The starting design is a helical minibinder of 91 residues, modelled against an acyl carrier protein from unclassified Sorangiineae.

Target sequence: METSLSRASLSAQSVRSWLIGKFAAALEVEPDRIQADEPIVSYGLDSMVTVEIAGELEQVLEMRLPPTLVWDYPTIEAIAEHLATMRR

Starting design: DEARRLLRTAFYAARFLVDLIDAVDDDDIRNKLRRILDILEELIDAFAELIADDDDDDDDAEEEIAELREEFDEALEILREFIREWRARNQ

Co-folded model of the target and the binder:
Amino acid sequence: METSLSRASLSAQSVRSWLIGKFAAALEVEPDRIQADEPIVSYGLDSMVTVEIAGELEQVLEMRLPPTLVWDYPTIEAIAEHLATMRR
Amino acid sequence: DEARRLLRTAFYAARFLVDLIDAVDDDDIRNKLRRILDILEELIDAFAELIADDDDDDDDAEEEIAELREEFDEALEILREFIREWRARNQ
């Protein structure tokens, strides 16, 4: 149904697409309003939402991820690139 | 449904704090982290209580979930600011 993100499909592109969908849903906007190179804080999301999304990533990718993930990698692109390098 | 999401997120954050408190060797930092963890544990108990009672379908439950969510967000903002300051200092 939605973008299929898993440990096996992990790539910068699949993470980027998944996060755009999650942030768009959280903000109740169309996905094309979400820019992967924009600081996530500029969207005004609550810290609870950003921590929740990091936890969902942890479960979907079956990796240990810290709740500080979005604070450490403050754009969707930064998160996607970081996670893609961790696959190894 | 909302309470279950918040409970999962609170456990996720609490697990991180437990690990961090165990790794920290500065008593002031550890005590501040423990105070945040105490808040999260109270929220976890409250969310679990709402989940056990969610068959009641009333407006009071929705209002309480919204209030607890705001408290949870405030606790996470305290954690965010603390982590930012701590890392700027020497980590």

All structures and outcomes here are computed, with no binding measurement behind them.

The binder meets the target with helices 1 and 3. Binder Leu6, Arg69, Phe72 and Leu76 gather around target Met48, while Leu79 and Arg80 rest against target Trp71. Binder Tyr12 lies across target Val51, Ala54, Gly55, Glu58 and Pro67, and Phe16 covers the target loop from Pro66 to Thr68. Salt bridges border this surface, including binder Arg5 to target Glu52 and binder Arg87 to target Asp72.

Each step edits the binder and is compared with the working design, the best one so far.

## Step 1: positions 73 and 77

What do p.Asp73Asn and p.Glu77Asp do on helix 3?

Result: The pair is predicted to stabilize the complex and is carried forward. Binder Asp73 sat close to target Asp46, like charge against like. Neutral Asn73 hydrogen-bonds to it instead, keeping the bond to the Met48 backbone but losing that to the Ser47 backbone. The shorter Asp77 still hydrogen-bonds to target Ser47. Relief of repulsion is a plausible cause, though neither edit is tested alone.

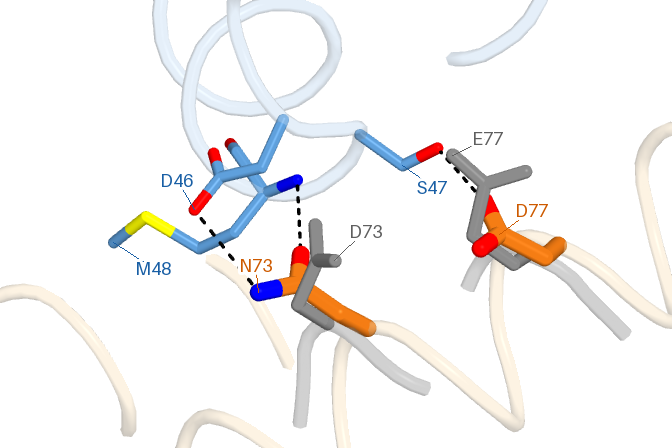
Edits p.Asp73Asn and p.Glu77Asp beside target Asp46, Ser47 and Met48, with old side chains gray, new ones orange and target residues blue. These views use one predicted model apiece and draw its polar contacts as dashes; some don't hold up in repeat predictions, and the text doesn't count them.

## Step 2: positions 5, 6, 12 and 87

How does the design fare with p.Arg5Val, p.Leu6Trp, p.Tyr12Asn and p.Arg87Tyr?

Result: The calculation strongly disfavors the set, which is dropped. No reliable binding pose emerges, so any explanation is an inference from the old contacts. The charges that paired with target Glu52 and Asp72 are gone, a bulky ring replaces the leucine against Met48, and Asn12 is probably too small to cover tyrosine's patch.

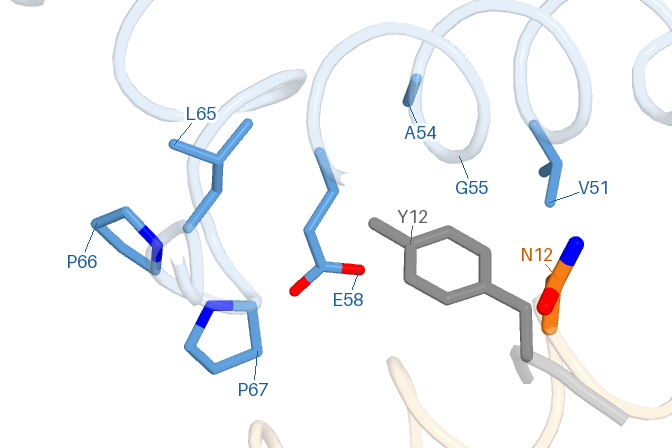
Edit p.Tyr12Asn with target Val51, Ala54, Gly55, Glu58 and Leu65 to Pro67.

## Step 3: positions 15 and 72

What follows from p.Arg15Leu on helix 1 with p.Phe72Trp on helix 3?

Result: These edits are predicted to destabilize the complex greatly and are discarded. The binder's placement becomes uncertain. Leucine cannot replace the salt bridge from Arg15 to target Glu58, and tryptophan may crowd target Met48 where Phe72 fitted.

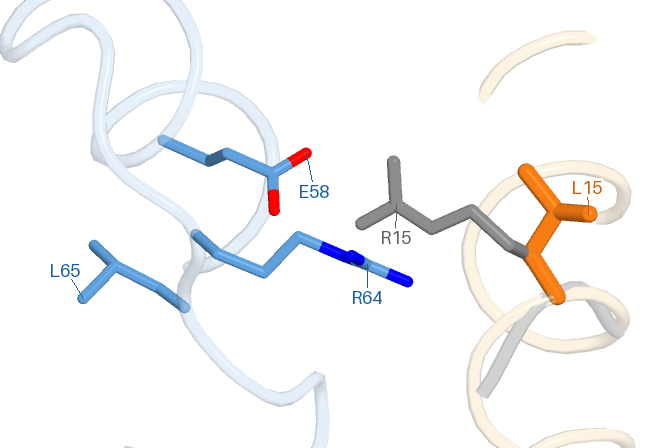
Edit p.Arg15Leu, overlaid on the earlier pose, near target Glu58, Arg64 and Leu65.

## Step 4: positions 19 and 72

Where do p.Asp19Pro and p.Phe72Tyr leave the design?

Result: The pair is heavily disfavored and is not kept. Binder Tyr72 still touches target Met48, but Pro19 gives up the salt bridge to target Arg64. Elsewhere on helix 1, Arg5 loses contact with target Met48, Thr9 with Val51 and Phe16 with Pro66. Proline lacks the backbone NH that a helix relies on, so it may disturb this whole face.

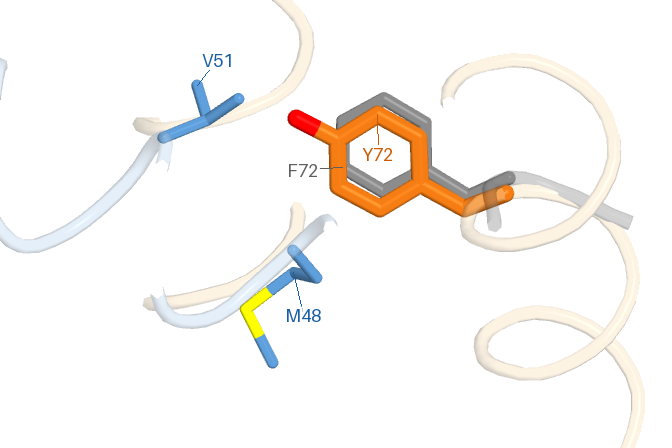
Edit p.Phe72Tyr beside target Met48 and Val51.

## Step 5: positions 5, 19, 72 and 76

What is the effect of p.Arg5Met, p.Asp19Ala, p.Phe72Leu and p.Leu76Met?

Result: A large destabilization is predicted, and the working design stands. The variant has no dependable pose. It removes the charges facing target Glu52 and Arg64 while reshaping the hydrophobic side chains against Met48, and either could be costly.

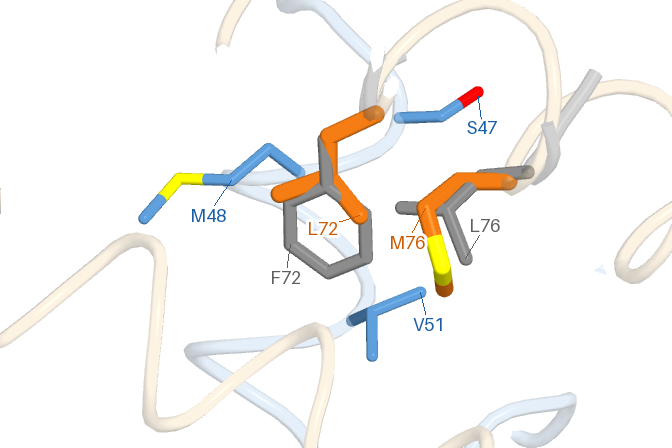
Edits p.Leu76Met and p.Phe72Leu, overlaid on the earlier pose, with target Ser47, Met48 and Val51.

## Step 6: positions 19 and 83

How do p.Asp19Glu on helix 1 and p.Ile83Leu on helix 3 compare?

Result: The calculation favors them, and both join the working design. Binder Glu19 keeps the salt bridge to target Arg64, and Leu83, like isoleucine, only grazes target Thr68 and Trp71. These unchanged contacts do not explain the gain. Longer reach at 19 may help, as may the general preference of helices for glutamate over aspartate and leucine over isoleucine.

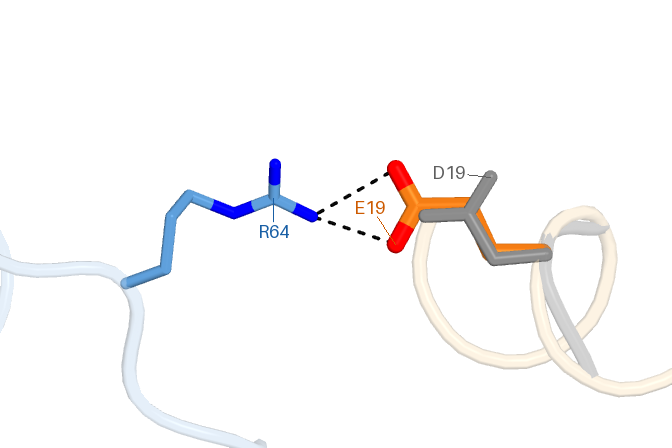
Edit p.Asp19Glu beside target Arg64.

## Step 7: positions 5, 9, 69 and 73

What happens with p.Arg5His, p.Thr9Val, p.Arg69Val and p.Asn73Glu?

Result: This combination is sharply disfavored and set aside. With no trustworthy pose, charge offers the likeliest explanation. The arginines that paired with target Glu52 and Asp46 disappear, and Glu73 returns a negative charge beside Asp46. Val9 also removes a hydroxyl from a residue lying against target Met48, Val51 and Glu52.

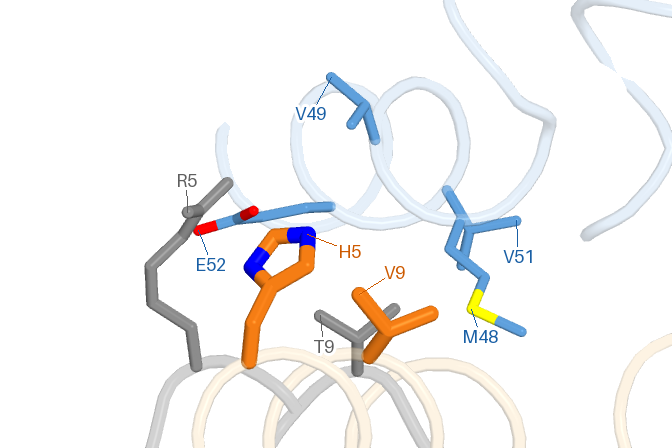
Edits p.Thr9Val and p.Arg5His with target Met48, Val49, Val51 and Glu52.

## Step 8: positions 73 and 76

How does helix 3 respond to p.Asn73Phe and p.Leu76Val?

Result: The pair is predicted to destabilize the complex severely, so it is dropped. The model cannot place the binder with confidence. Phenylalanine cannot make asparagine's hydrogen bonds to target Asp46 and the Met48 backbone, and valine shortens the side chain against target Ser47, Met48 and Val51. This step cannot separate the two effects.

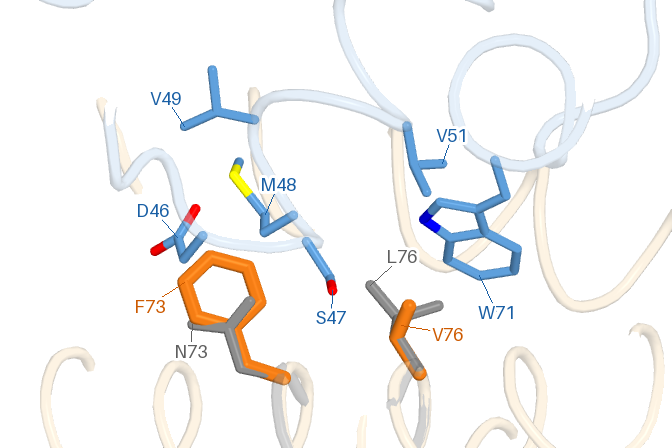
Edits p.Leu76Val and p.Asn73Phe, overlaid on the earlier pose, near target Asp46, Ser47, Met48, Val51 and Trp71.

## Step 9: positions 6 and 80

What comes of p.Leu6Gln on helix 1 and p.Arg80Val on helix 3?

Result: The calculation disfavors this variant by a wide margin, and neither edit is kept. Its pose is unresolved. A polar amide may suit target Met48 less well than Leu6 does, while valine offers target Trp71 a much shorter side chain than Arg80.

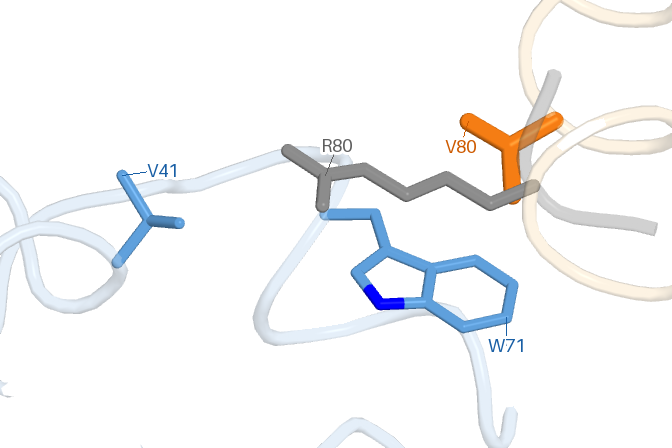
Edit p.Arg80Val, overlaid on the earlier pose, with target Val41 and Trp71.

## Step 10: positions 15, 76, 77 and 83

What do p.Arg15Lys, p.Leu76Asn, p.Asp77Glu and p.Leu83Lys do together?

Result: They are strongly disfavored, leaving the working design unchanged. No convincing pose is found. Asn76 would put a polar group against target Met48 and Val51, a plausible penalty. Lys15 keeps a positive charge near target Arg64, Lys83 adds one near Trp71, and Glu77 restores the starting residue facing Ser47.

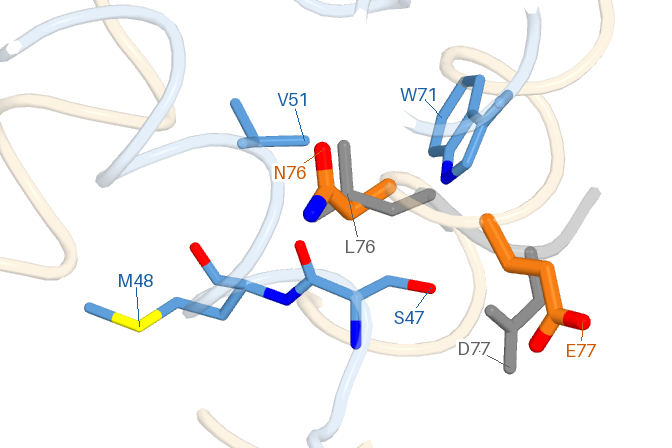
Edits p.Leu76Asn and p.Asp77Glu, overlaid on the earlier pose, with target Ser47, Met48, Val51 and Trp71.

## Step 11: positions 13, 16, 76 and 80

How does the complex respond to p.Ala13Val, p.Phe16Trp, p.Leu76Val and p.Arg80Val?

Result: The set is predicted to stabilize it and becomes the working design. Binder Val13 presses against target Pro67, which alanine only brushed. Trp16 covers Pro66 and Pro67 but lacks phenylalanine's contact with Thr68. Val76 trades target Met48 for Trp71 while keeping Ser47 and Val51, and Val80 stays against Trp71.

Nearby, binder Arg69 gains contact with target Met48 and Asn73 with Ser47, while Thr9 loses Met48 and Leu79 loses Trp71. Better hydrophobic fit may explain the gain, but no single edit earns the credit. Val76 and Val80 are acceptable here, which suggests that steps 8 and 9 suffered from their partner edits or their different surroundings.

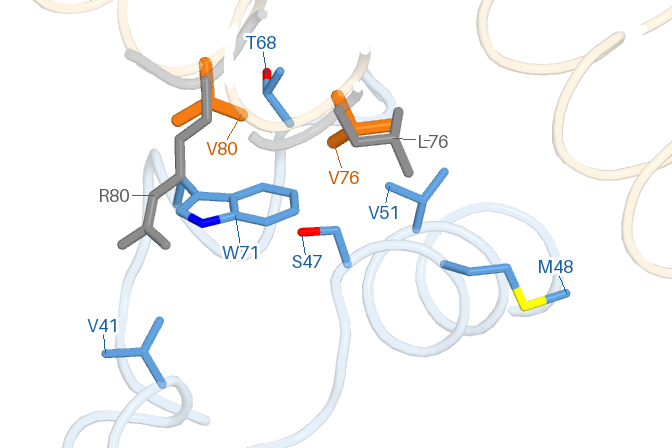
Edits p.Leu76Val and p.Arg80Val with target Val41, Ser47, Met48, Val51, Thr68 and Trp71.

## Step 12: positions 12 and 30

What is the effect of p.Tyr12Phe on helix 1 with p.Arg30Lys on helix 2?

Result: The calculation is essentially indifferent, and the edits are not adopted. Binder Phe12 covers the same patch as tyrosine but loses the hydrogen bonding to the backbone of target Leu65 and Pro66. Position 30 has no stable target contact either way. The ring therefore seems to matter more than its hydroxyl.

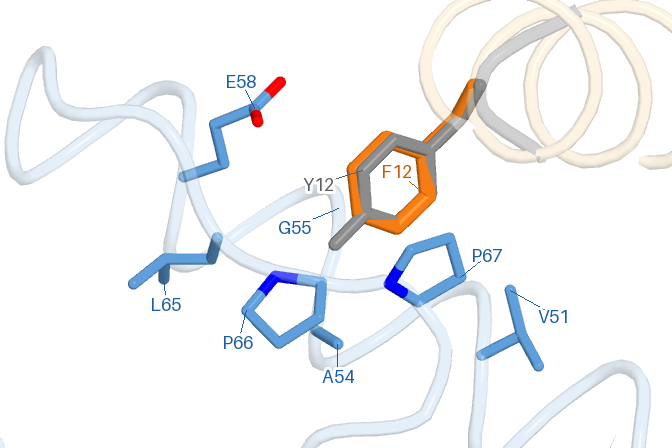
Edit p.Tyr12Phe with target Val51, Ala54, Gly55, Glu58 and Leu65 to Pro67.

## Step 13: positions 4 and 59

What follows from p.Arg4Glu on helix 1 and p.Asp59Pro on helix 3?

Result: Predicted stability is about the same, so the working design stays. Neither position holds a lasting contact with the target before or after, which probably explains why a charge reversal and a proline are tolerated.

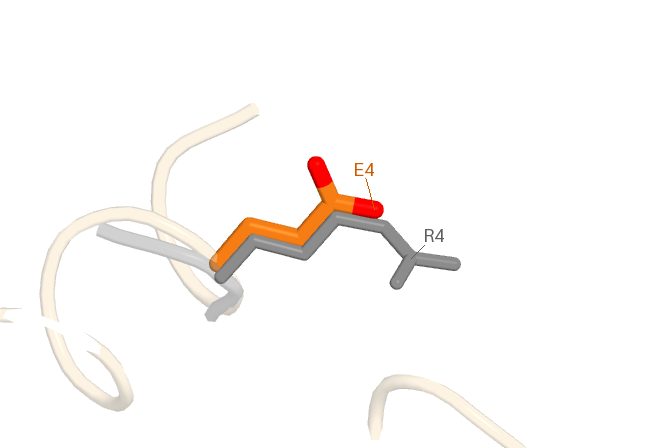
Edit p.Arg4Glu, with no target residue near enough to be drawn.

## Step 14: positions 12, 13, 15 and 83

How do p.Tyr12Phe, p.Val13Ser, p.Arg15Met and p.Leu83Ala fare?

Result: Together they are heavily disfavored and are discarded. The binder has no well-defined placement. Phe12 was tolerated in step 12, so suspicion falls more on the others. Ser13 offers target Pro67 less hydrophobic surface, Met15 replaces an arginine lying against target Arg64, and Ala83 shrinks a side chain that just reached Thr68.

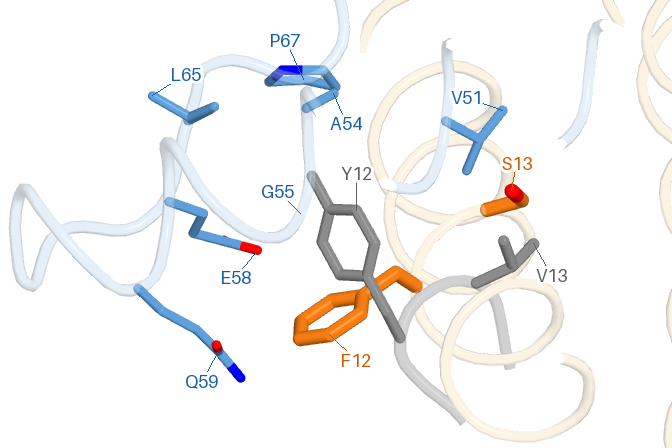
Edits p.Tyr12Phe and p.Val13Ser near target Val51, Ala54, Gly55, Glu58, Leu65 and Pro67.

## Step 15: positions 13, 69, 73 and 80

What happens with p.Val13Ala, p.Arg69His, p.Asn73Leu and p.Val80Ala?

Result: The complex is predicted to be far less stable, and the set is dropped. No credible pose remains. His69 and Leu73 probably forfeit the salt bridge and hydrogen bond to target Asp46, while the alanines offer less surface to target Pro67 and Trp71.

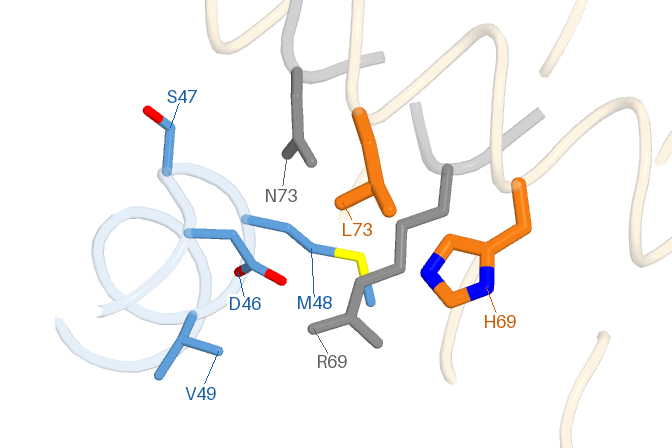
Edits p.Asn73Leu and p.Arg69His with target Asp46, Ser47, Met48 and Val49.

## Step 16: positions 6, 19, 73 and 87

Where do p.Leu6Arg, p.Glu19Leu, p.Asn73Gln and p.Arg87Lys lead?

Result: The calculation strongly disfavors them, and none is retained. The pose is again uncertain. Arg6 brings charge to target Met48, and Leu19 cannot form a salt bridge with target Arg64. Gln73 and Lys87 keep their chemistry but change their reach, which may matter at target Asp46 and Asp72.

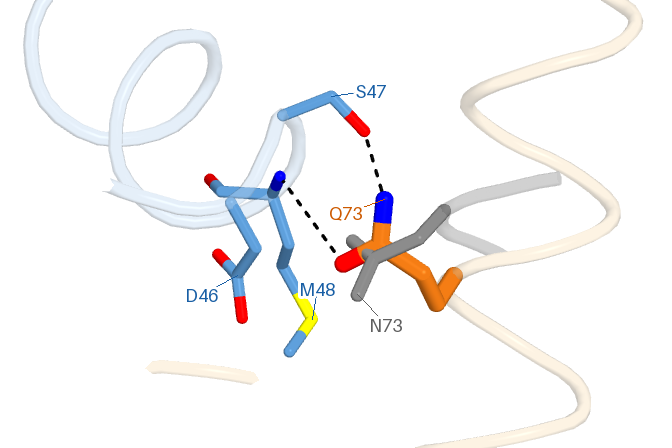
Edit p.Asn73Gln beside target Asp46, Ser47 and Met48.

## The final design

The best design overall comes from step 11 and carries p.Ala13Val, p.Phe16Trp, p.Asp19Glu, p.Asp73Asn, p.Leu76Val, p.Glu77Asp, p.Arg80Val and p.Ile83Leu. The calculation favors it far above the start and models its interface with confidence.

Final sequence: DEARRLLRTAFYVARWLVELIDAVDDDDIRNKLRRILDILEELIDAFAELIADDDDDDDDAEEEIAELREEFNEAVDILVEFLREWRARNQ

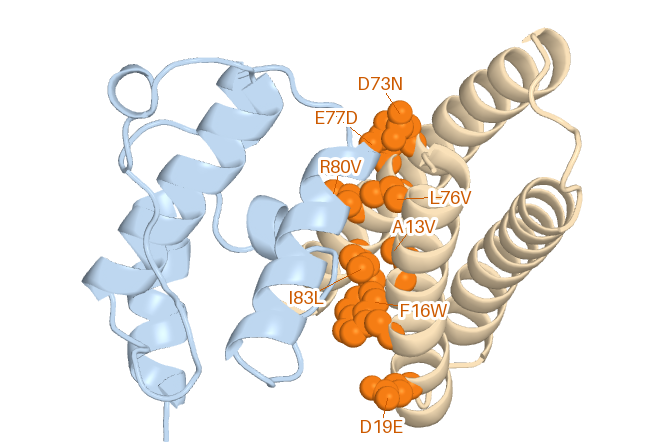
The whole final complex, with the target pale blue, the binder pale orange and side chains that differ from the start as orange spheres.

## What this target wants

The predictions favor a hydrophobic center, with binder Leu6 and Phe72 against target Met48, and Val76 and Val80 against target Trp71. On helix 1 they favor an aromatic ring at 12, tyrosine or phenylalanine, over target Val51 to Glu58, with Val13 and Trp16 on the target's proline loop.

Around that center, the favored design matches the target's charges. Binder Arg5 and Arg8 pair with target Glu52, Glu19 with Arg64, Arg69 with Asp46 and Arg87 with Asp72. Small polar side chains suit target Asp46 to Met48, where neutral Asn73 hydrogen-bonds to Asp46 and the Met48 backbone, and Asp77 to Ser47.

The predictions argue against removing these salt bridges, placing polar or charged residues at 6 or 76, and putting proline at 19 or an acidic or larger residue at 73. Every variant replacing Arg15 or Phe72 is also disfavored. Because the edits all come in groups, these preferences are inferences from combinations rather than verdicts on single residues.